# Reviewing a minibinder against a YqcC-like domain-containing protein

A proline, set in a loop between a glutamate and a phenylalanine, marks this site on a YqcC-like domain-containing protein. A nearby target helix offers methionine, alanines and more glutamates. All structures and binding effects here are computed, not measured in a laboratory.

Target sequence: MTRQQQLNLLLRQLEQELQTLQLWQQSAPSSEALNSIEPFCVDSLAFSEWLQWVMIPRFDAMIQQQHALPSNSDIAAMAEEALSGINADTAVLLDLIRQIDSTLRIVH

Starting binder, 93 residues: PSEELLERLARIRQRRFARRIVERLRRRGIEIDEEELRELEELARELEEEEEDEDIDFDELLAEARPFMPPEVPPGMRFLFRIYRRYIKKAEQ

Predicted structure:
């Protein structure tokens, strides 16, 4: 399985988990919120909103257009910080994010 | 854009985020733990030295590179994210 195919599988599982946790939204945030200059749109989006509306579409576009995927990633560090206060069991969500990071890292 | 350029832009983004946090804390008179403030100011200063060697508009480069930039996390970004959420985001409520 290619890195692109593995990433796509993980993104679909991430979408399903966000739905299971009732974090998946039906309506997009404003374009202003999505165009934040802050890392992870921290000033305008919850972390789950960043996952749904920024990260997933970006990786989907890269896969569809056959762009090179990043060779390093540490989304899990941000997820650990952002998800620690949510009143829900986020263990599966965090594990999926760690697998995405692992898929993106190139082993030398 | 090259992987080296993207890594450099990520470090500059971290530094600028740290500077914006320092400036907001100062402007609003928000008091922060002394050890956290020391680490925050170190991140703002350390990356500032790198910027002195550059003649390029990094705001424009960051905007052009953003579709290609992964959610890459330089070593200090997790700390900055925590400071922002703890002190800046809560103060806005």
């Amino acid at each position: 399985m290619t890195r692109q195919q593995q990433l796509n599988l993980l993104l679909r599982q991430l979408e399903q988990e966000l739905q299971t946790l009732q974090l998946w939204q039906q309506s997009a945030p404003s374009s202003e919120a999505l165009n934040s200059i802050e890392p992870f749109c921290v000033d305008s989006l919850a972390f789950s909103e960043w996952l749904q509306w920024v990260m997933i579409p970006r990786f989907d576009a890269m896969i569809q257009q056959q762009h090179a995927l990043p060779s390093n990633s540490d989304i899990a560090a941000m997820a650990e910080e952002a998800l620690s206060g949510i009143n829900a069991d986020t263990a599966v969500l965090l594990d999926l994010i760690r697998q995405i990071d692992s898929t993106l890292r190139i082993v030398h | 854009p090259s992987e080296e350029l993207l890594e450099r832009l990520a470090r500059i983004r971290q530094r600028r985020f740290a500077r914006r946090i320092v400036e907001r804390l100062r402007r609003r008179g928000i008091e922060i733990d002394e050890e956290e403030l020391r680490e925050l100011e170190e991140l703002a200063r350390e990356l500032e030295e790198e910027e002195e060697d550059e003649d390029i508009d990094f705001d424009e480069l960051l905007a052009e590179a953003r579709p290609f930039m992964p959610p890459e996390v330089p070593p200090g970004m997790r700390f900055l994210f925590r400071i922002y959420r703890r002190y800046i985001k809560k103060a806005e409520q």

Each mutant is built on, and compared with, the best design so far, called the reference.

## R20L and R78N

With R20L and R78N, the binder is expected to bind less tightly. Its Arg20, in helix 1, forms a salt bridge with target Glu38, as Arg78, in helix 4, does with target Glu80. Neutral replacements cannot supply that attraction, a likely cause, though the mutant's placement is uncertain.

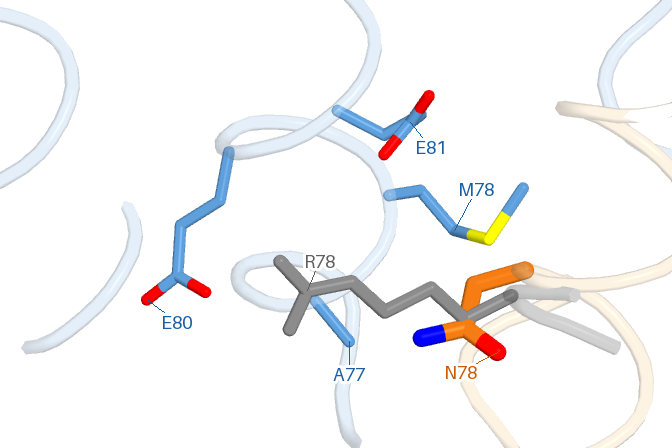
R78N laid onto the reference pose near target Ala77 and Glu80, with the old side chain gray, the new orange and target residues blue. Only one of the repeated predictions is pictured each time, with dashes for its possible hydrogen bonds; the description keeps to bonds found in a majority of the models.

## R66A and Y84A

Given R66A and Y84A, binding is expected to fall short of the reference. Binder Arg66, in helix 3, hydrogen-bonds to the backbone of target Asn35 and Ser36, while Tyr84, in helix 4, rests on target Val42 and Asp43. Alanine is probably too short for either role, but no reliable complex emerges.

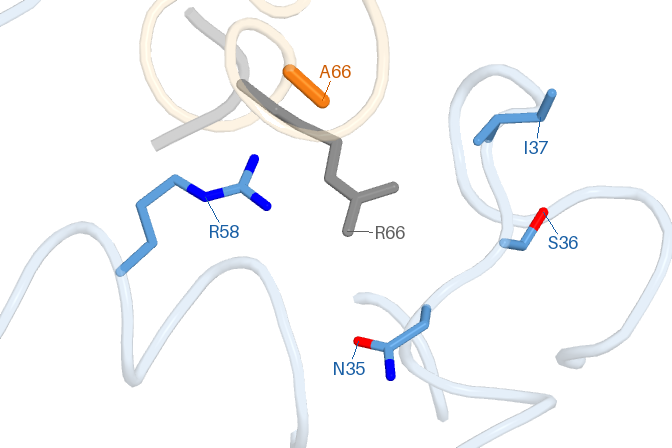
R66A near target Asn35, Ser36 and Ile37.

## R13Q

The R13Q mutant is predicted to bind about on par with the reference, which stays. In helix 1, glutamine lies against target Pro39 as arginine does, suggesting this contact needs no charge. Elsewhere, binder Arg78 gains a salt bridge to target Glu81, while binder Val73 leaves target Met78.

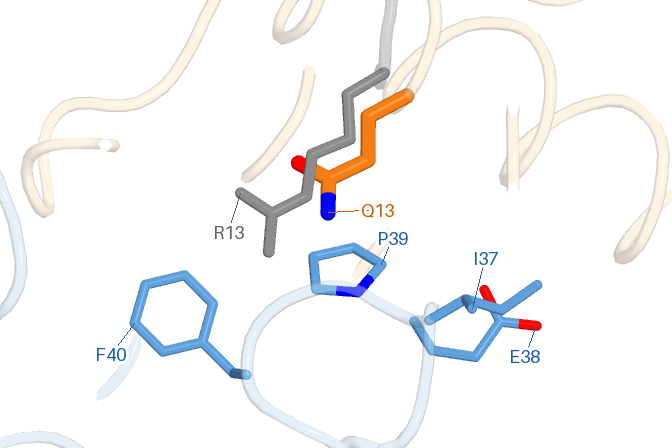
R13Q beside target Glu38 and Pro39.

## R20Y and R66T

Together, R20Y and R66T weaken predicted affinity. Tyrosine cannot keep the salt bridge to target Glu38, and threonine may not reach the backbone of target Asn35 and Ser36. Where the new side chains settle is unclear.

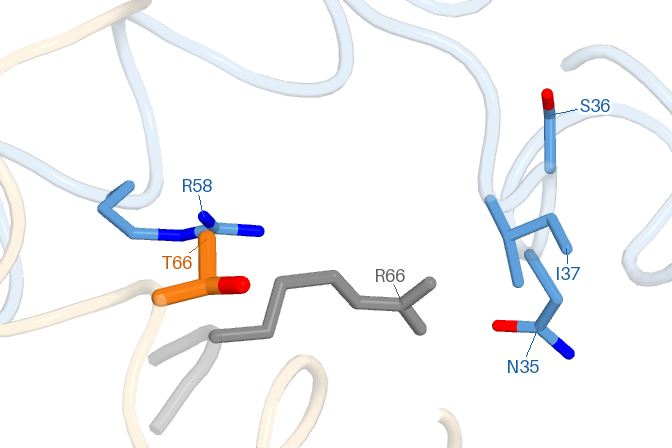
R66T near target Asn35, Ser36 and Ile37.

## Y84I and K89F

Following Y84I and K89F, modelled binding is far weaker, with no dependable pose. Helix 4 gives up the ring lying on target Val42 and Asp43, along with a lysine that only brushes target Val42 and Leu45. Either edit could be responsible.

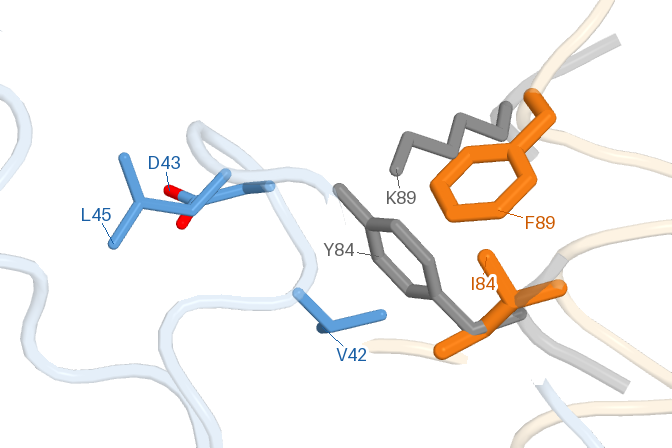
Y84I and K89F laid onto the reference pose near target Val42, Asp43 and Leu45.

## R20V and K89L

With R20V and K89L, the binder is expected to bind much less tightly. The arginine paired with target Glu38 and the lysine near target Val42 both turn hydrophobic. Losing positive charge plausibly hurts at this acidic site, though the new contacts are unresolved.

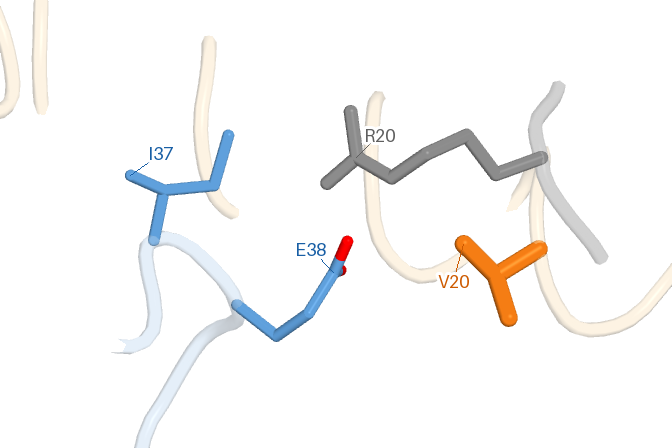
R20V beside target Ile37 and Glu38.

## F17I

Given F17I, binding is expected to trail the reference. Binder Phe17, in helix 1, covers target Glu38, Pro39 and Val42. The mutant cannot be placed with confidence, but aromatic faces stack well on proline, and branched isoleucine probably covers this patch poorly.

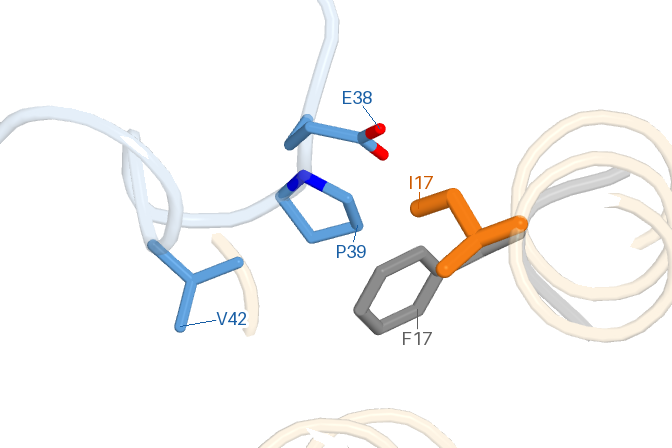
F17I laid onto the reference pose near target Glu38, Pro39 and Val42.

## F17I and K89D

The mutant with F17I and K89D is predicted to show far weaker binding. The drop exceeds that of F17I alone, implicating K89D even though binder Lys89 only grazes target Val42 and Leu45. Repulsion from target Asp43 is possible, but there is no trustworthy pose to check.

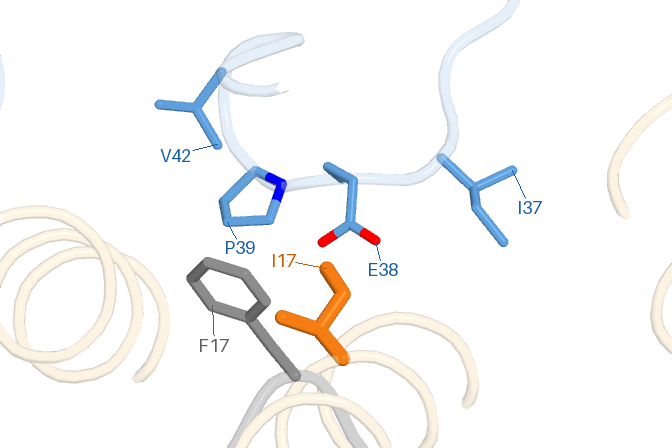
F17I near target Ile37, Glu38, Pro39 and Val42.

## R20A and R78N

Pairing R20A with R78N lowers predicted affinity and leaves the binding geometry uncertain. Alanine, like leucine earlier, fares poorly alongside R78N, which points toward the missing salt bridges with target Glu38 and Glu80 more than side-chain size.

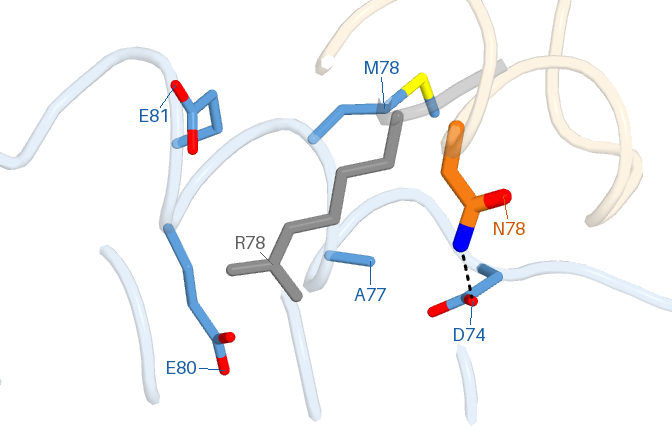
R78N near target Ala77, Glu80 and Glu81.

## E72R

Following E72R, modelled binding is tighter, and this mutant becomes the reference. The binder's loop glutamate skims target Asn72, and arginine only skims target Ser71 and Asn72, so direct contacts explain little. Reversing the charge may suit the acidic surface. Binder Arg78 also gains a salt bridge to target Glu81, while binder Arg66 loses its hydrogen bond to target Ser36.

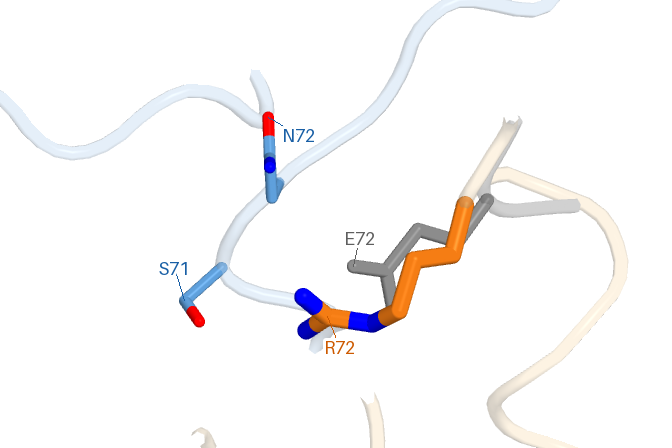
E72R beside target Ser71 and Asn72.

## R20F and R78F

With R20F and R78F, the binder is expected to bind far less tightly. The reference's arginines pair with target Glu38, Glu80 and Glu81. No convincing arrangement emerges for the phenylalanines, whose bulk apparently cannot replace charge.

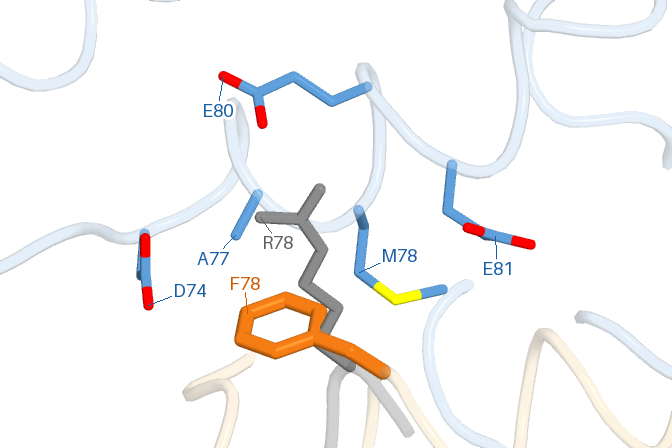
R78F near target Ala77, Glu80 and Glu81.

## F68Y and F81Y

Given F68Y and F81Y, binding is expected to surpass the reference, and both edits carry forward. Each ring keeps its partners: target Met62 for binder Tyr68 in helix 3, and target Val42, Met78, Glu81 and Ala82 for binder Tyr81 in helix 4. Binder Arg85 newly leans on target Val42. The added hydroxyls show no hydrogen bonds to the target, so the source of the gain is unclear.

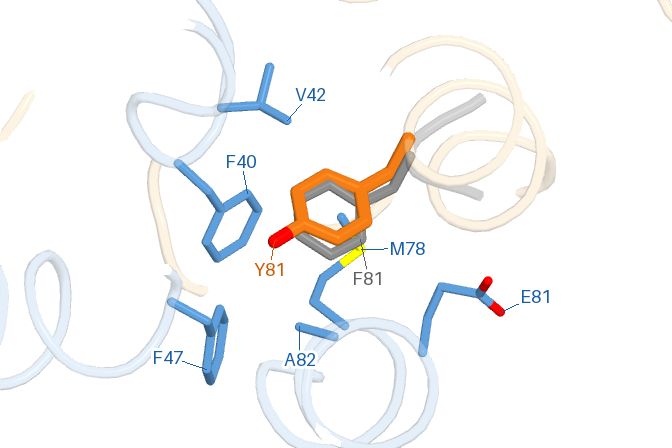
F81Y among target Val42, Met78, Glu81 and Ala82.

## M77T and Y81F

The mutant with M77T and Y81F is predicted to bind more weakly. In helix 4, binder Met77 spans target Pro39 and Met78, whereas the shorter threonine reaches only Met78. Binder Phe81 keeps the tyrosine's contacts, but binder Arg85 loses its hold on target Val42 and the backbone of target Ala82. Both edits may contribute.

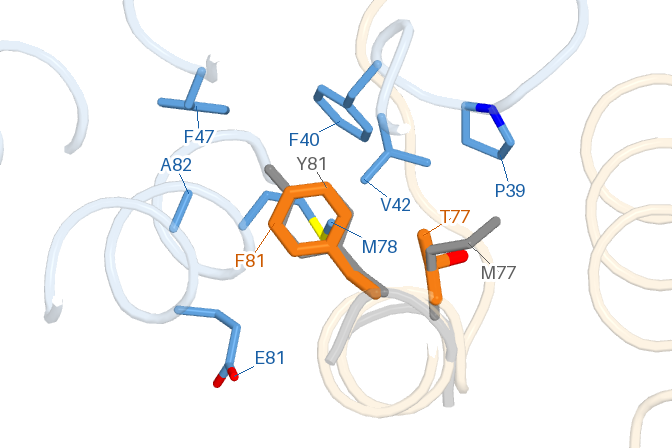
M77T and Y81F near target Pro39, Val42 and Met78.

## E7Q and R13Y

Together, E7Q and R13Y improve predicted affinity, giving a new reference. Binder Tyr13 keeps arginine's contact with target Pro39, adds packing against target Ile37, and hydrogen-bonds to the backbone of target Ile37 and Glu38. Binder Arg24, Arg66 and Tyr68 also pick up target Glu38, Ile37 and Arg58, respectively. Binder Gln7 merely grazes target Asn72, where glutamate has no steady partner, so tyrosine seems the likelier contributor, though it is not tested alone.

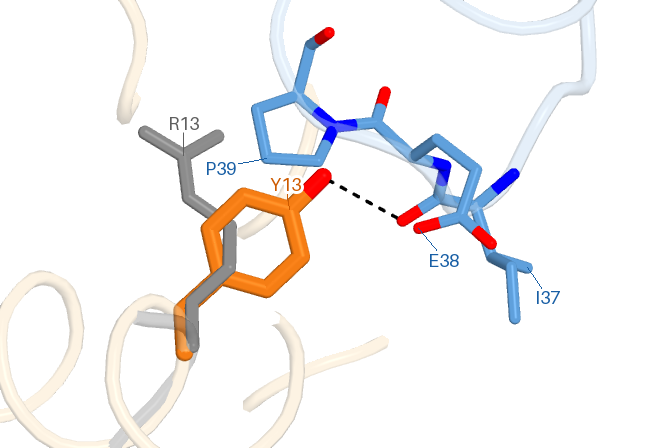
R13Y beside target Ile37, Glu38 and Pro39.

## Y13Q and M77L

Following Y13Q and M77L, modelled binding is weaker. Binder Gln13 retains target Pro39 and the backbone bond to Ile37, but loses the Ile37 packing and the Glu38 bond. Binder Leu77 keeps methionine's partners and adds target Phe40. The missing ring is the likelier cause, especially as the contacts just gained by binder Arg24, Arg66 and Tyr68 also disappear.

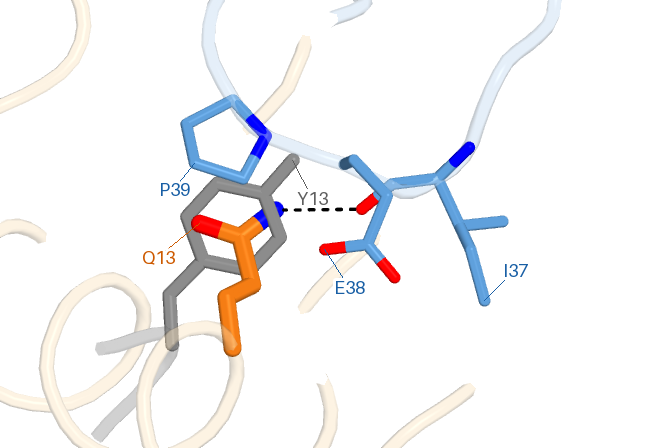
Y13Q beside target Ile37, Glu38 and Pro39.

## P70I

With P70I, the binder is expected to bind less tightly. Its loop proline nestles against target Phe40 and Trp50, while isoleucine trades Phe40 for target Arg58. Proline's rigidity may help seat the whole binder, since its Tyr13, Arg24 and Tyr68 also lose contacts.

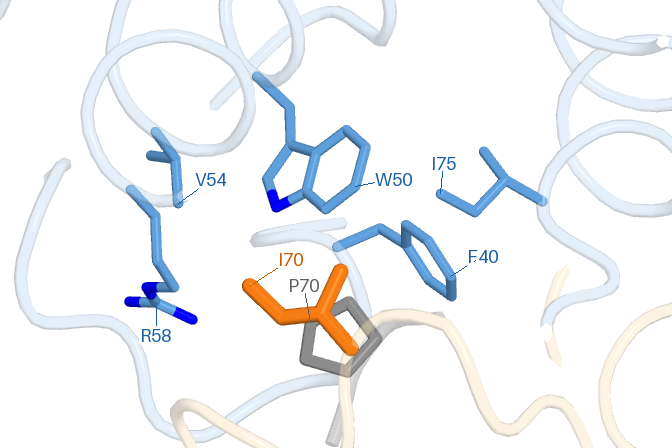
P70I near target Phe40, Trp50 and Arg58.

## Y13Q and M69Y

Given Y13Q and M69Y, binding is expected to fall below the reference. In helix 3, binder Met69 has no steady partner, whereas tyrosine reaches target Pro70. Binder Gln13, however, keeps only target Pro39 and makes no hydrogen bonds to the target backbone. New contacts elsewhere apparently fail to compensate.

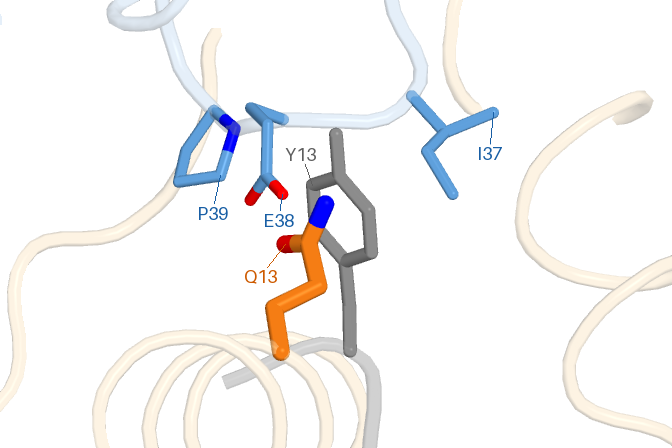
Y13Q near target Ile37, Glu38 and Pro39.

## E3Q and P67W

The mutant with E3Q and P67W is predicted to show far weaker binding. Binder residue 3 stays peripheral, near target Ser71. In helix 3, tryptophan presses on target Arg58, which proline hardly reaches. Binder Tyr13 and Arg66 stop packing against target Ile37, and Tyr13 loses its bond to target Glu38, suggesting the bulky ring shifts the binder.

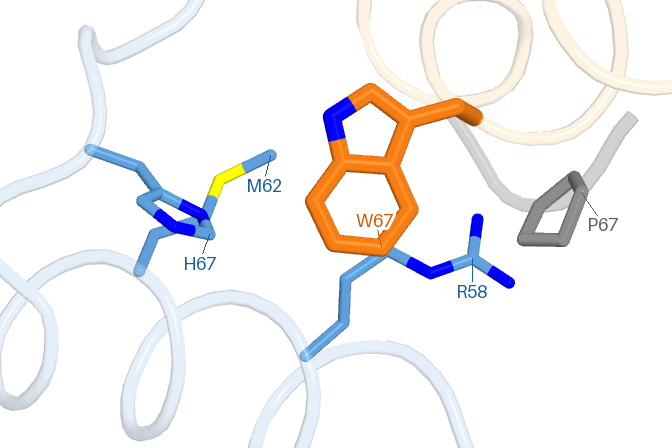
P67W near target Arg58, Met62 and His67.

## The resulting design

The best design carries E7Q, R13Y, F68Y, E72R and F81Y. It is predicted to bind far better than the start, with a confidently modelled interface.

Final sequence: PSEELLQRLARIYQRRFARRIVERLRRRGIEIDEEELRELEELARELEEEEEDEDIDFDELLAEARPYMPPRVPPGMRFLYRIYRRYIKKAEQ

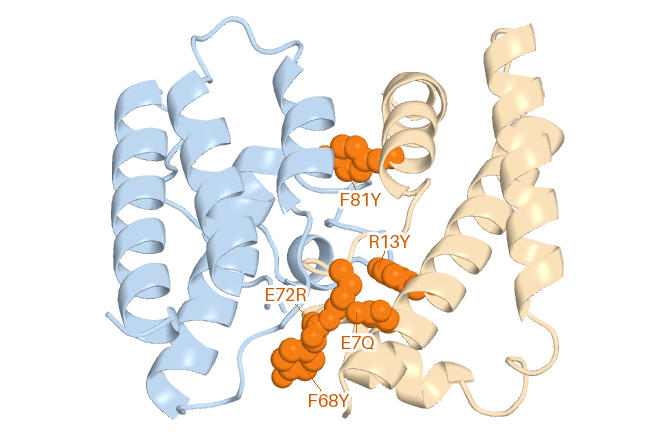
The final complex, with the target pale blue, the binder pale orange and side chains that differ from the start as orange spheres.

## What this target wants

The predictions favor aromatic cover for the target loop from Ile37 to Asp43: binder Phe17 over the proline, Tyr13 adding hydrogen bonds to the target backbone, and probably Tyr84. They favor arginines at binder positions 20 and 78, facing target Glu38, Glu80 and Glu81, and positive charge at 72 and 89. In between, the preferred binder has Pro70 against target Phe40 and Trp50, a long hydrophobic residue at 77 spanning target Pro39 and Met78, and tyrosines at 68 and 81, supported only as a pair.

They disfavor isoleucine at binder positions 17 and 70 and, judging from combined edits, neutral residues at 20 and 78, acid at 89, glutamine in place of Tyr13, and tryptophan at 67.